This site on a carboxypeptidase regulatory-like domain-containing protein poses a mixed chemical problem. Aromatic rings and prolines offer nonpolar surface to cover, while charged side chains and exposed loop backbone need polar partners if water is displaced. The binder was a nanobody, and all structures and binding effects described here came from computation, not experiment.

Target sequence: MVLCADGIPEFPSGTLEYIHSGTITGTYDPASTPVFMAVVAYSNEPGTDDWYPAAWDTEHGTAKVLYGAGSALGTLDEGMYDVWVKPVTANEAPLIKSGPIRIT

Starting nanobody: QVQLQESGGGLVQAGGSLRLSCAASGSTRNIPFMGWYRQAPGKQREFVAISAGKGTYYAGSVKGRFTISRDNAKNTVYLQMNSLEPEDTAVYYCNVVLDEDFYWGQGTQVTVSA

Numbering is sequential along each chain, not by an antibody scheme. In the starting model, binder Phe33 in CDR1 lay against target Phe36, Trp51 and Lys86. CDR2 reached target Pro34, Phe36 and the loop around Trp51, while CDR3 met the target loop from Ala90 to Leu95.

## Variant 1: position 102

With histidine in place of Phe102 in CDR3, the modelled interaction got stronger. Phenylalanine had only rested against target residues Ala90 to Ala93. Histidine still touched Ala90 and Glu92 and added hydrogen bonds to the backbone of Thr89 and Glu92, suggesting that a polar ring better suited this loop. The variant became the running best.

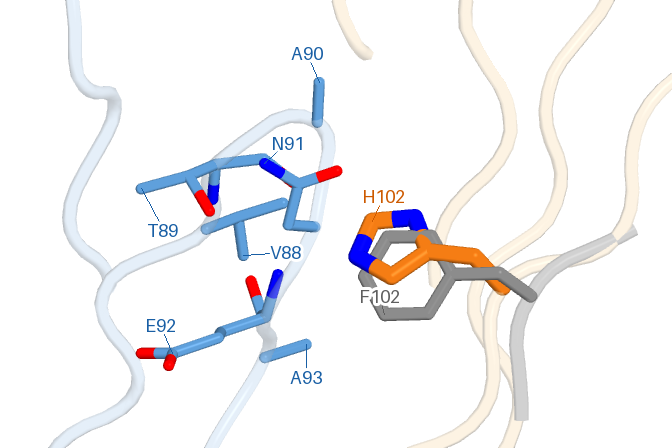
Histidine (orange) in place of Phe102 (gray), with target residues Val88 to Ala93 (blue). Each close-up shows one of several predicted models, with close polar atoms joined by dashes; the discussion ignores those that don't recur across predictions.

## Variant 2: position 33

Tyrosine in place of Phe33 in CDR1 was strongly disfavored by the calculation. No reliable pose emerged, so its contacts were unknown. The added hydroxyl may have lacked room or a partner among target Phe36, Trp51 and Lys86.

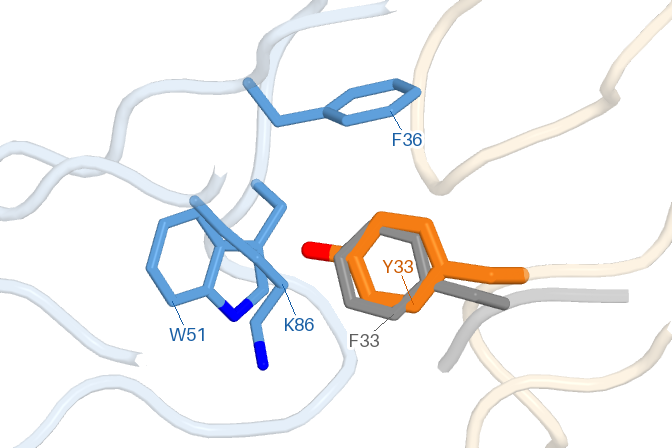
Tyrosine in place of Phe33, with target Phe36, Trp51 and Lys86.

## Variant 3: position 32

Isoleucine in place of Pro32 in CDR1 made the modelled interaction much weaker. It kept proline's contact with target Thr48 and reached Trp51, but binder Asn30 lost touch with Thr48. Proline's constrained backbone may have shaped the loop in a way that extra nonpolar contact could not replace.

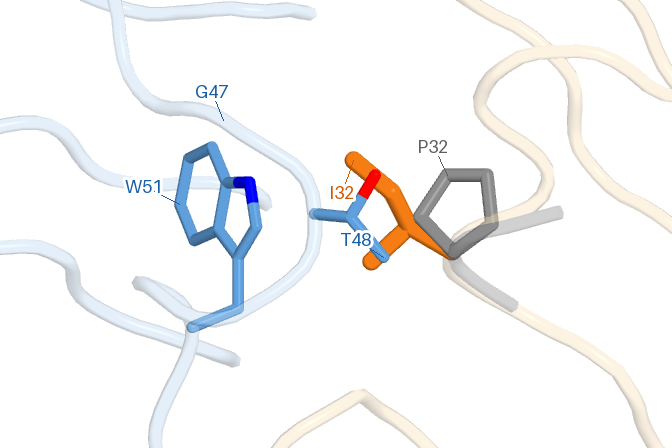
Isoleucine in place of Pro32, with target Gly47, Thr48 and Trp51.

## Variant 4: position 56

Alanine in place of Thr56 in CDR2 left the modelled interaction essentially unchanged and was not kept. Both residues only grazed target Pro53, suggesting that this side chain contributed little.

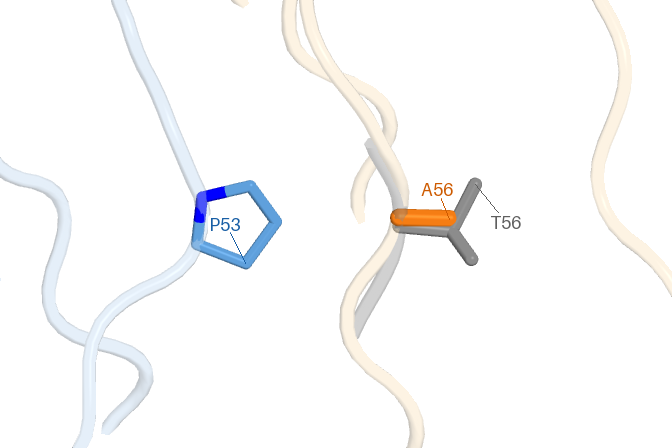
Alanine in place of Thr56, beside target Pro53.

## Variant 5: position 97

The calculation heavily disfavored phenylalanine in place of Val97 in CDR3. Valine had brushed target Val88 and Ala93. The ring settled against Ala93, but binder Asp99 lost its backbone hydrogen bond to target Lys86, and binder Glu100 lost contact with target Ala93 and Pro94. The added bulk probably displaced its CDR3 neighbors.

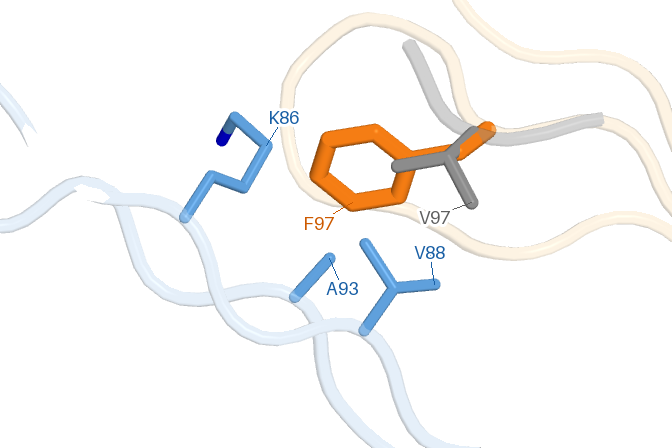
Phenylalanine in place of Val97, with target Lys86, Val88 and Ala93.

## Variant 6: position 33

With tryptophan in place of Phe33, the modelled interaction became far weaker. The larger ring still met target Trp51 and Lys86 but lost Phe36, and binder Lys54 and Tyr57 also shed contacts. Ring size and shape apparently mattered beyond aromatic character alone.

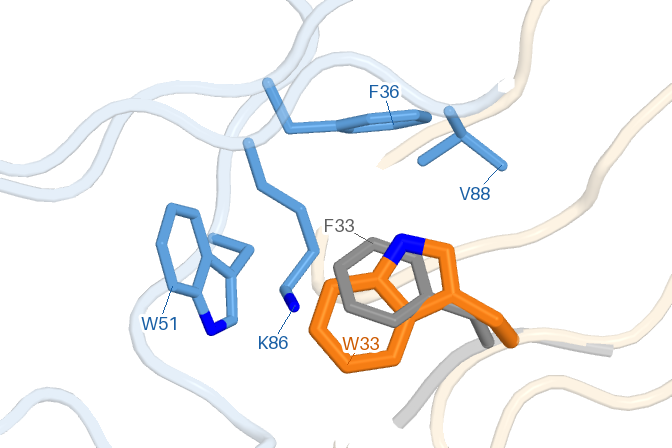
Tryptophan in place of Phe33, with target Phe36, Trp51, Lys86 and Val88.

## Variant 7: positions 31 and 97

Glycine in place of Ile31 in CDR1, together with threonine in place of Val97, was disfavored by the calculation. Both positions remained marginal contacts, but binder Pro32 lost target Thr48, and framework Tyr37 lost its hydrogen bond to the backbone of target Thr89. A looser CDR1 or a more polar position 97 could have been responsible.

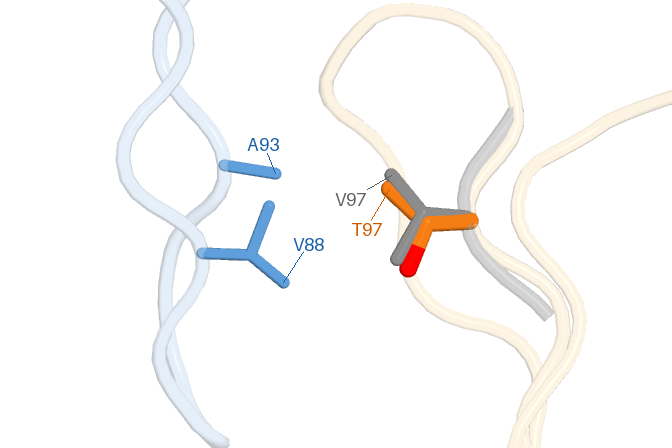
Threonine in place of Val97, with target Val88 and Ala93.

## Variant 8: position 54

Tyrosine in place of Lys54 in CDR2 sharply weakened the modelled interaction. Lysine had lain along target Asp49, Trp51 and Tyr52, with hydrogen bonds to the backbone of the first two. Tyrosine touched Asp49 and Tyr52 but made neither bond, perhaps because a rigid ring could not follow the loop as lysine did.

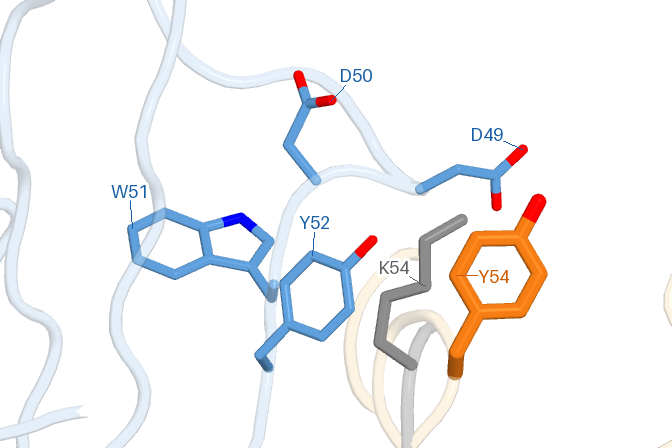
Tyrosine in place of Lys54, with target residues Asp49 to Tyr52.

## Variant 9: position 53

Arginine in place of Gly53 in CDR2 was favored by the calculation. Glycine had scarcely reached the target, whereas arginine lay against Thr48 and formed a salt bridge with Asp49. Binder Lys54 also traded its backbone hydrogen bond with target Trp51 for a bond to Tyr52. The new charge pairing plausibly drove the gain, and this became the running best.

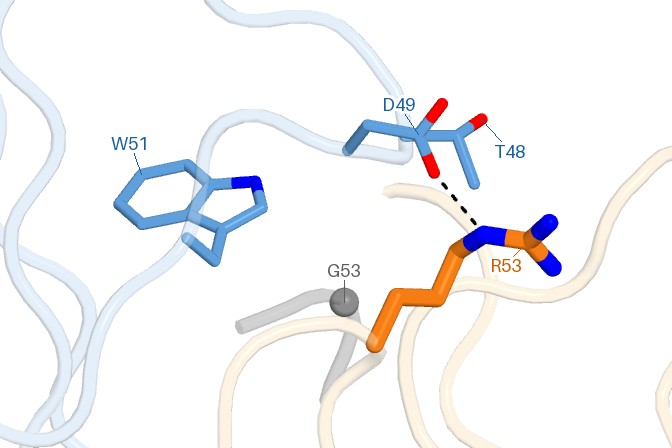
Arginine in place of Gly53, with target Thr48, Asp49 and Trp51.

## Variant 10: positions 56 and 102

Tyrosine in place of both Thr56 and His102 gave a weaker modelled interaction. Position 56 still only skimmed target Pro53, while binder Tyr102 kept histidine's hydrogen bonds and added one to the backbone of target Ala93. Elsewhere, binder Lys54 and Asp99 lost bonds to target Tyr52 and Lys86, respectively. Those losses may have outweighed the gain, though neither mutation could be blamed alone.

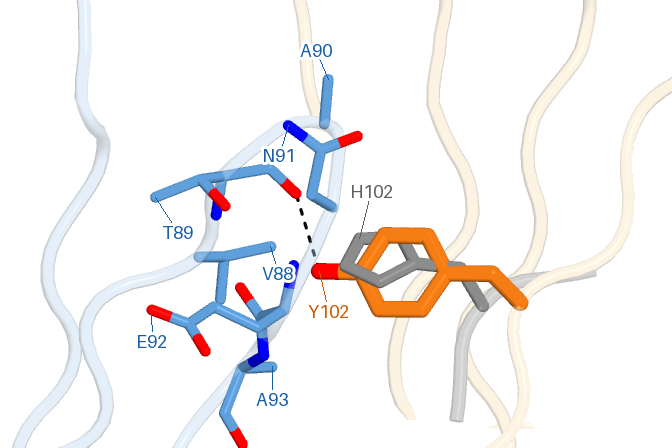
Tyrosine in place of His102, with target residues Val88 to Ala93.

## Variant 11: positions 53 and 97

Histidine in place of Arg53, with leucine in place of Val97, made little difference to the calculation. A hydrogen bond replaced the salt bridge to target Asp49, leucine sat more fully against target Val88 and Ala93, and binder Glu100 gained a salt bridge to target Lys86. Gains and losses may have cancelled, and the running best stood.

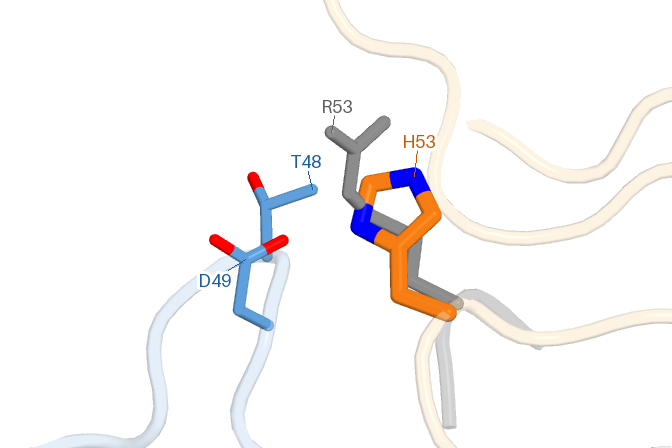
Histidine in place of Arg53, with target Thr48 and Asp49.

## Variant 12: position 33

The calculation strongly disfavored proline in place of Phe33. The complex could not be modelled with confidence. Proline removed the ring that had met target Phe36, Trp51 and Lys86, and beside binder Pro32 it may also have distorted CDR1.

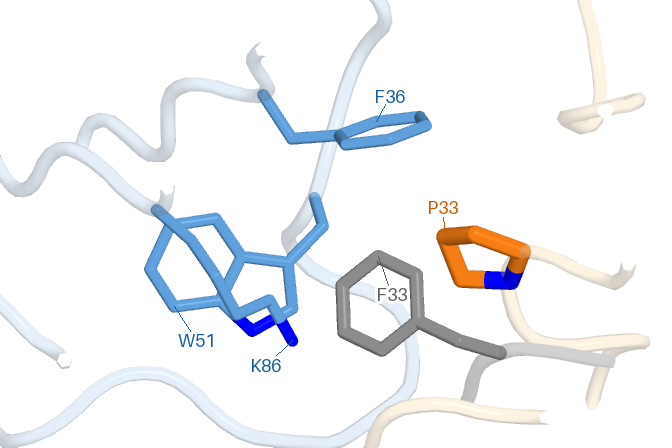
Proline in place of Phe33, with target Phe36, Trp51 and Lys86.

## Variant 13: position 54

Phenylalanine in place of Lys54 weakened the modelled interaction. The ring lay against target Tyr52 and Pro53, giving up lysine's contacts with Asp49 and Trp51 and its hydrogen bond to Tyr52. As with tyrosine, this suggested that the acidic loop preferred a flexible, positive side chain here.

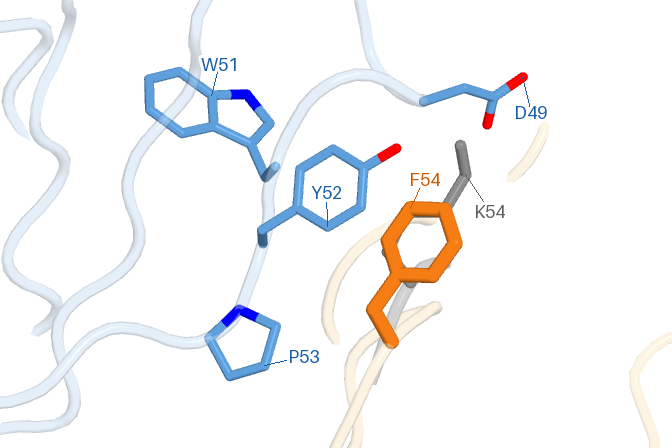
Phenylalanine in place of Lys54, with target Asp49, Trp51, Tyr52 and Pro53.

## Variant 14: positions 30 and 57

With serine in place of both Asn30 in CDR1 and Tyr57 in CDR2, the modelled interaction grew stronger. Position 30 stayed against target Thr48. Tyrosine had covered target Pro34, Val35, Phe36 and Pro53 and bonded to the Ala54 backbone, whereas serine merely brushed Pro34.

Binder Tyr37 regained its bond to target Thr89, and binder Ile50 its contact with target Val88. The interface may have settled better without the ring, but the contacts did not fully explain the result. Both mutations entered the running best, their separate effects unknown.

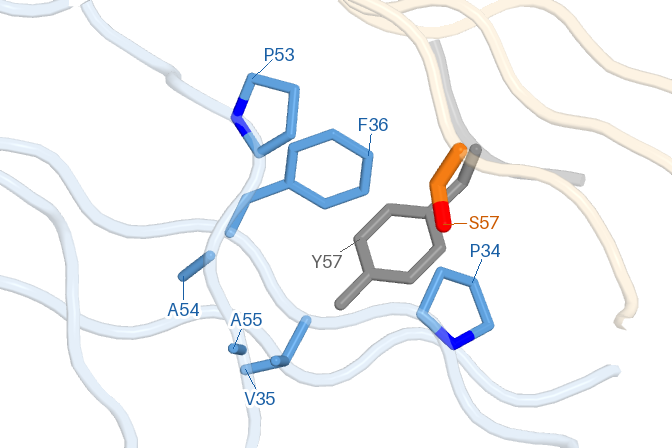
Serine in place of Tyr57, with target Pro34 to Phe36 and Pro53 to Ala55.

## Variant 15: position 52

Arginine in place of Ala52 in CDR2 was heavily disfavored by the calculation, which found no trustworthy pose. Alanine's methyl group had rested on target Phe36, probably in a space too tight for a long, charged side chain.

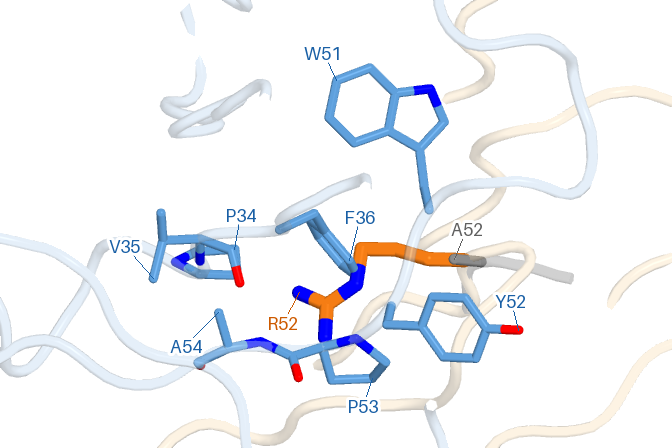
Arginine in place of Ala52, laid onto the earlier design's pose, with target Pro34 to Phe36 and Trp51 to Ala54.

## Variant 16: positions 52 and 56

With threonine in place of Ala52 and arginine in place of Thr56, the modelled interaction held about level. Threonine kept contact with target Phe36 and bonded to the Trp51 backbone, while arginine hardly reached target Pro53. Binder Lys54 lost its hydrogen bonds to target Asp49 and Tyr52, possibly offsetting the gain. Neither mutation was kept.

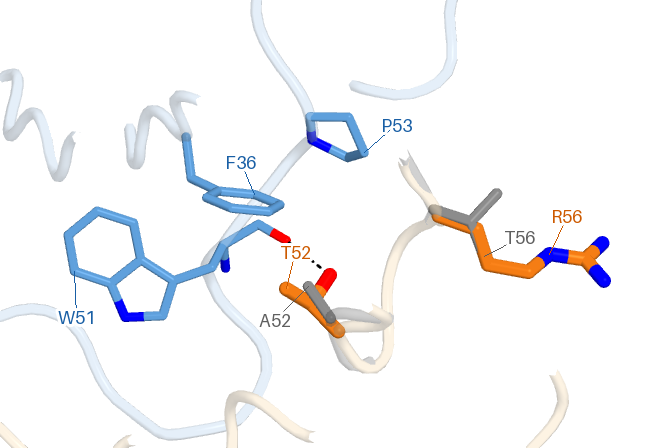
Threonine in place of Ala52 and arginine in place of Thr56, with target Phe36, Trp51 and Pro53.

## The resulting design

Variant 14 was the best overall, with a modelled interaction far stronger than that of the start. It carried Ser30, Arg53, Ser57 and His102.

Final nanobody: QVQLQESGGGLVQAGGSLRLSCAASGSTRSIPFMGWYRQAPGKQREFVAISARKGTSYAGSVKGRFTISRDNAKNTVYLQMNSLEPEDTAVYYCNVVLDEDHYWGQGTQVTVSA

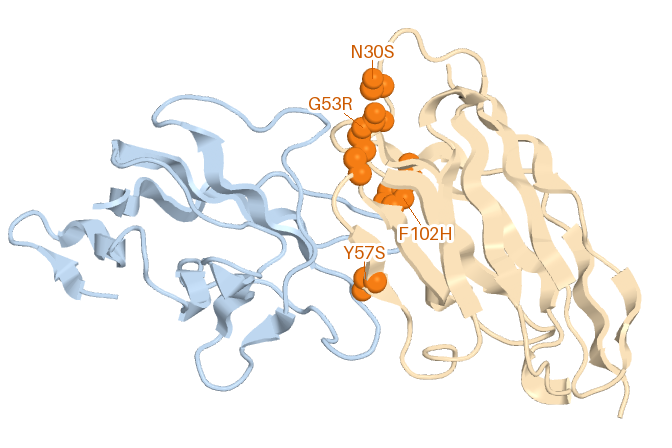
The final complex, with the target pale blue, the binder pale orange and side chains that differ from the start as orange spheres.

For this target, the predictions favored a closely fitted nonpolar center flanked by polar contacts. The center relied on phenylalanine at binder position 33, against target Phe36, Trp51 and Lys86, supported by binder Pro32, Ile50 and a small residue at 52. At the loop around target Asp49, the calculation favored lysine at binder position 54 and arginine at 53, with histidine a possible alternative at 53. On the other flank, it favored histidine at binder position 102, hydrogen-bonded to the backbone of target Thr89 and Glu92.

The predictions argued against replacing binder Phe33 or Pro32, against aromatic rings at 54 or 97, and against arginine at 52. Binder position 56 offered little, and 57 did not need a large ring when paired with Ser30. A new contact was often accompanied by losses at neighboring residues, so a mutation was best judged across the whole modelled interface.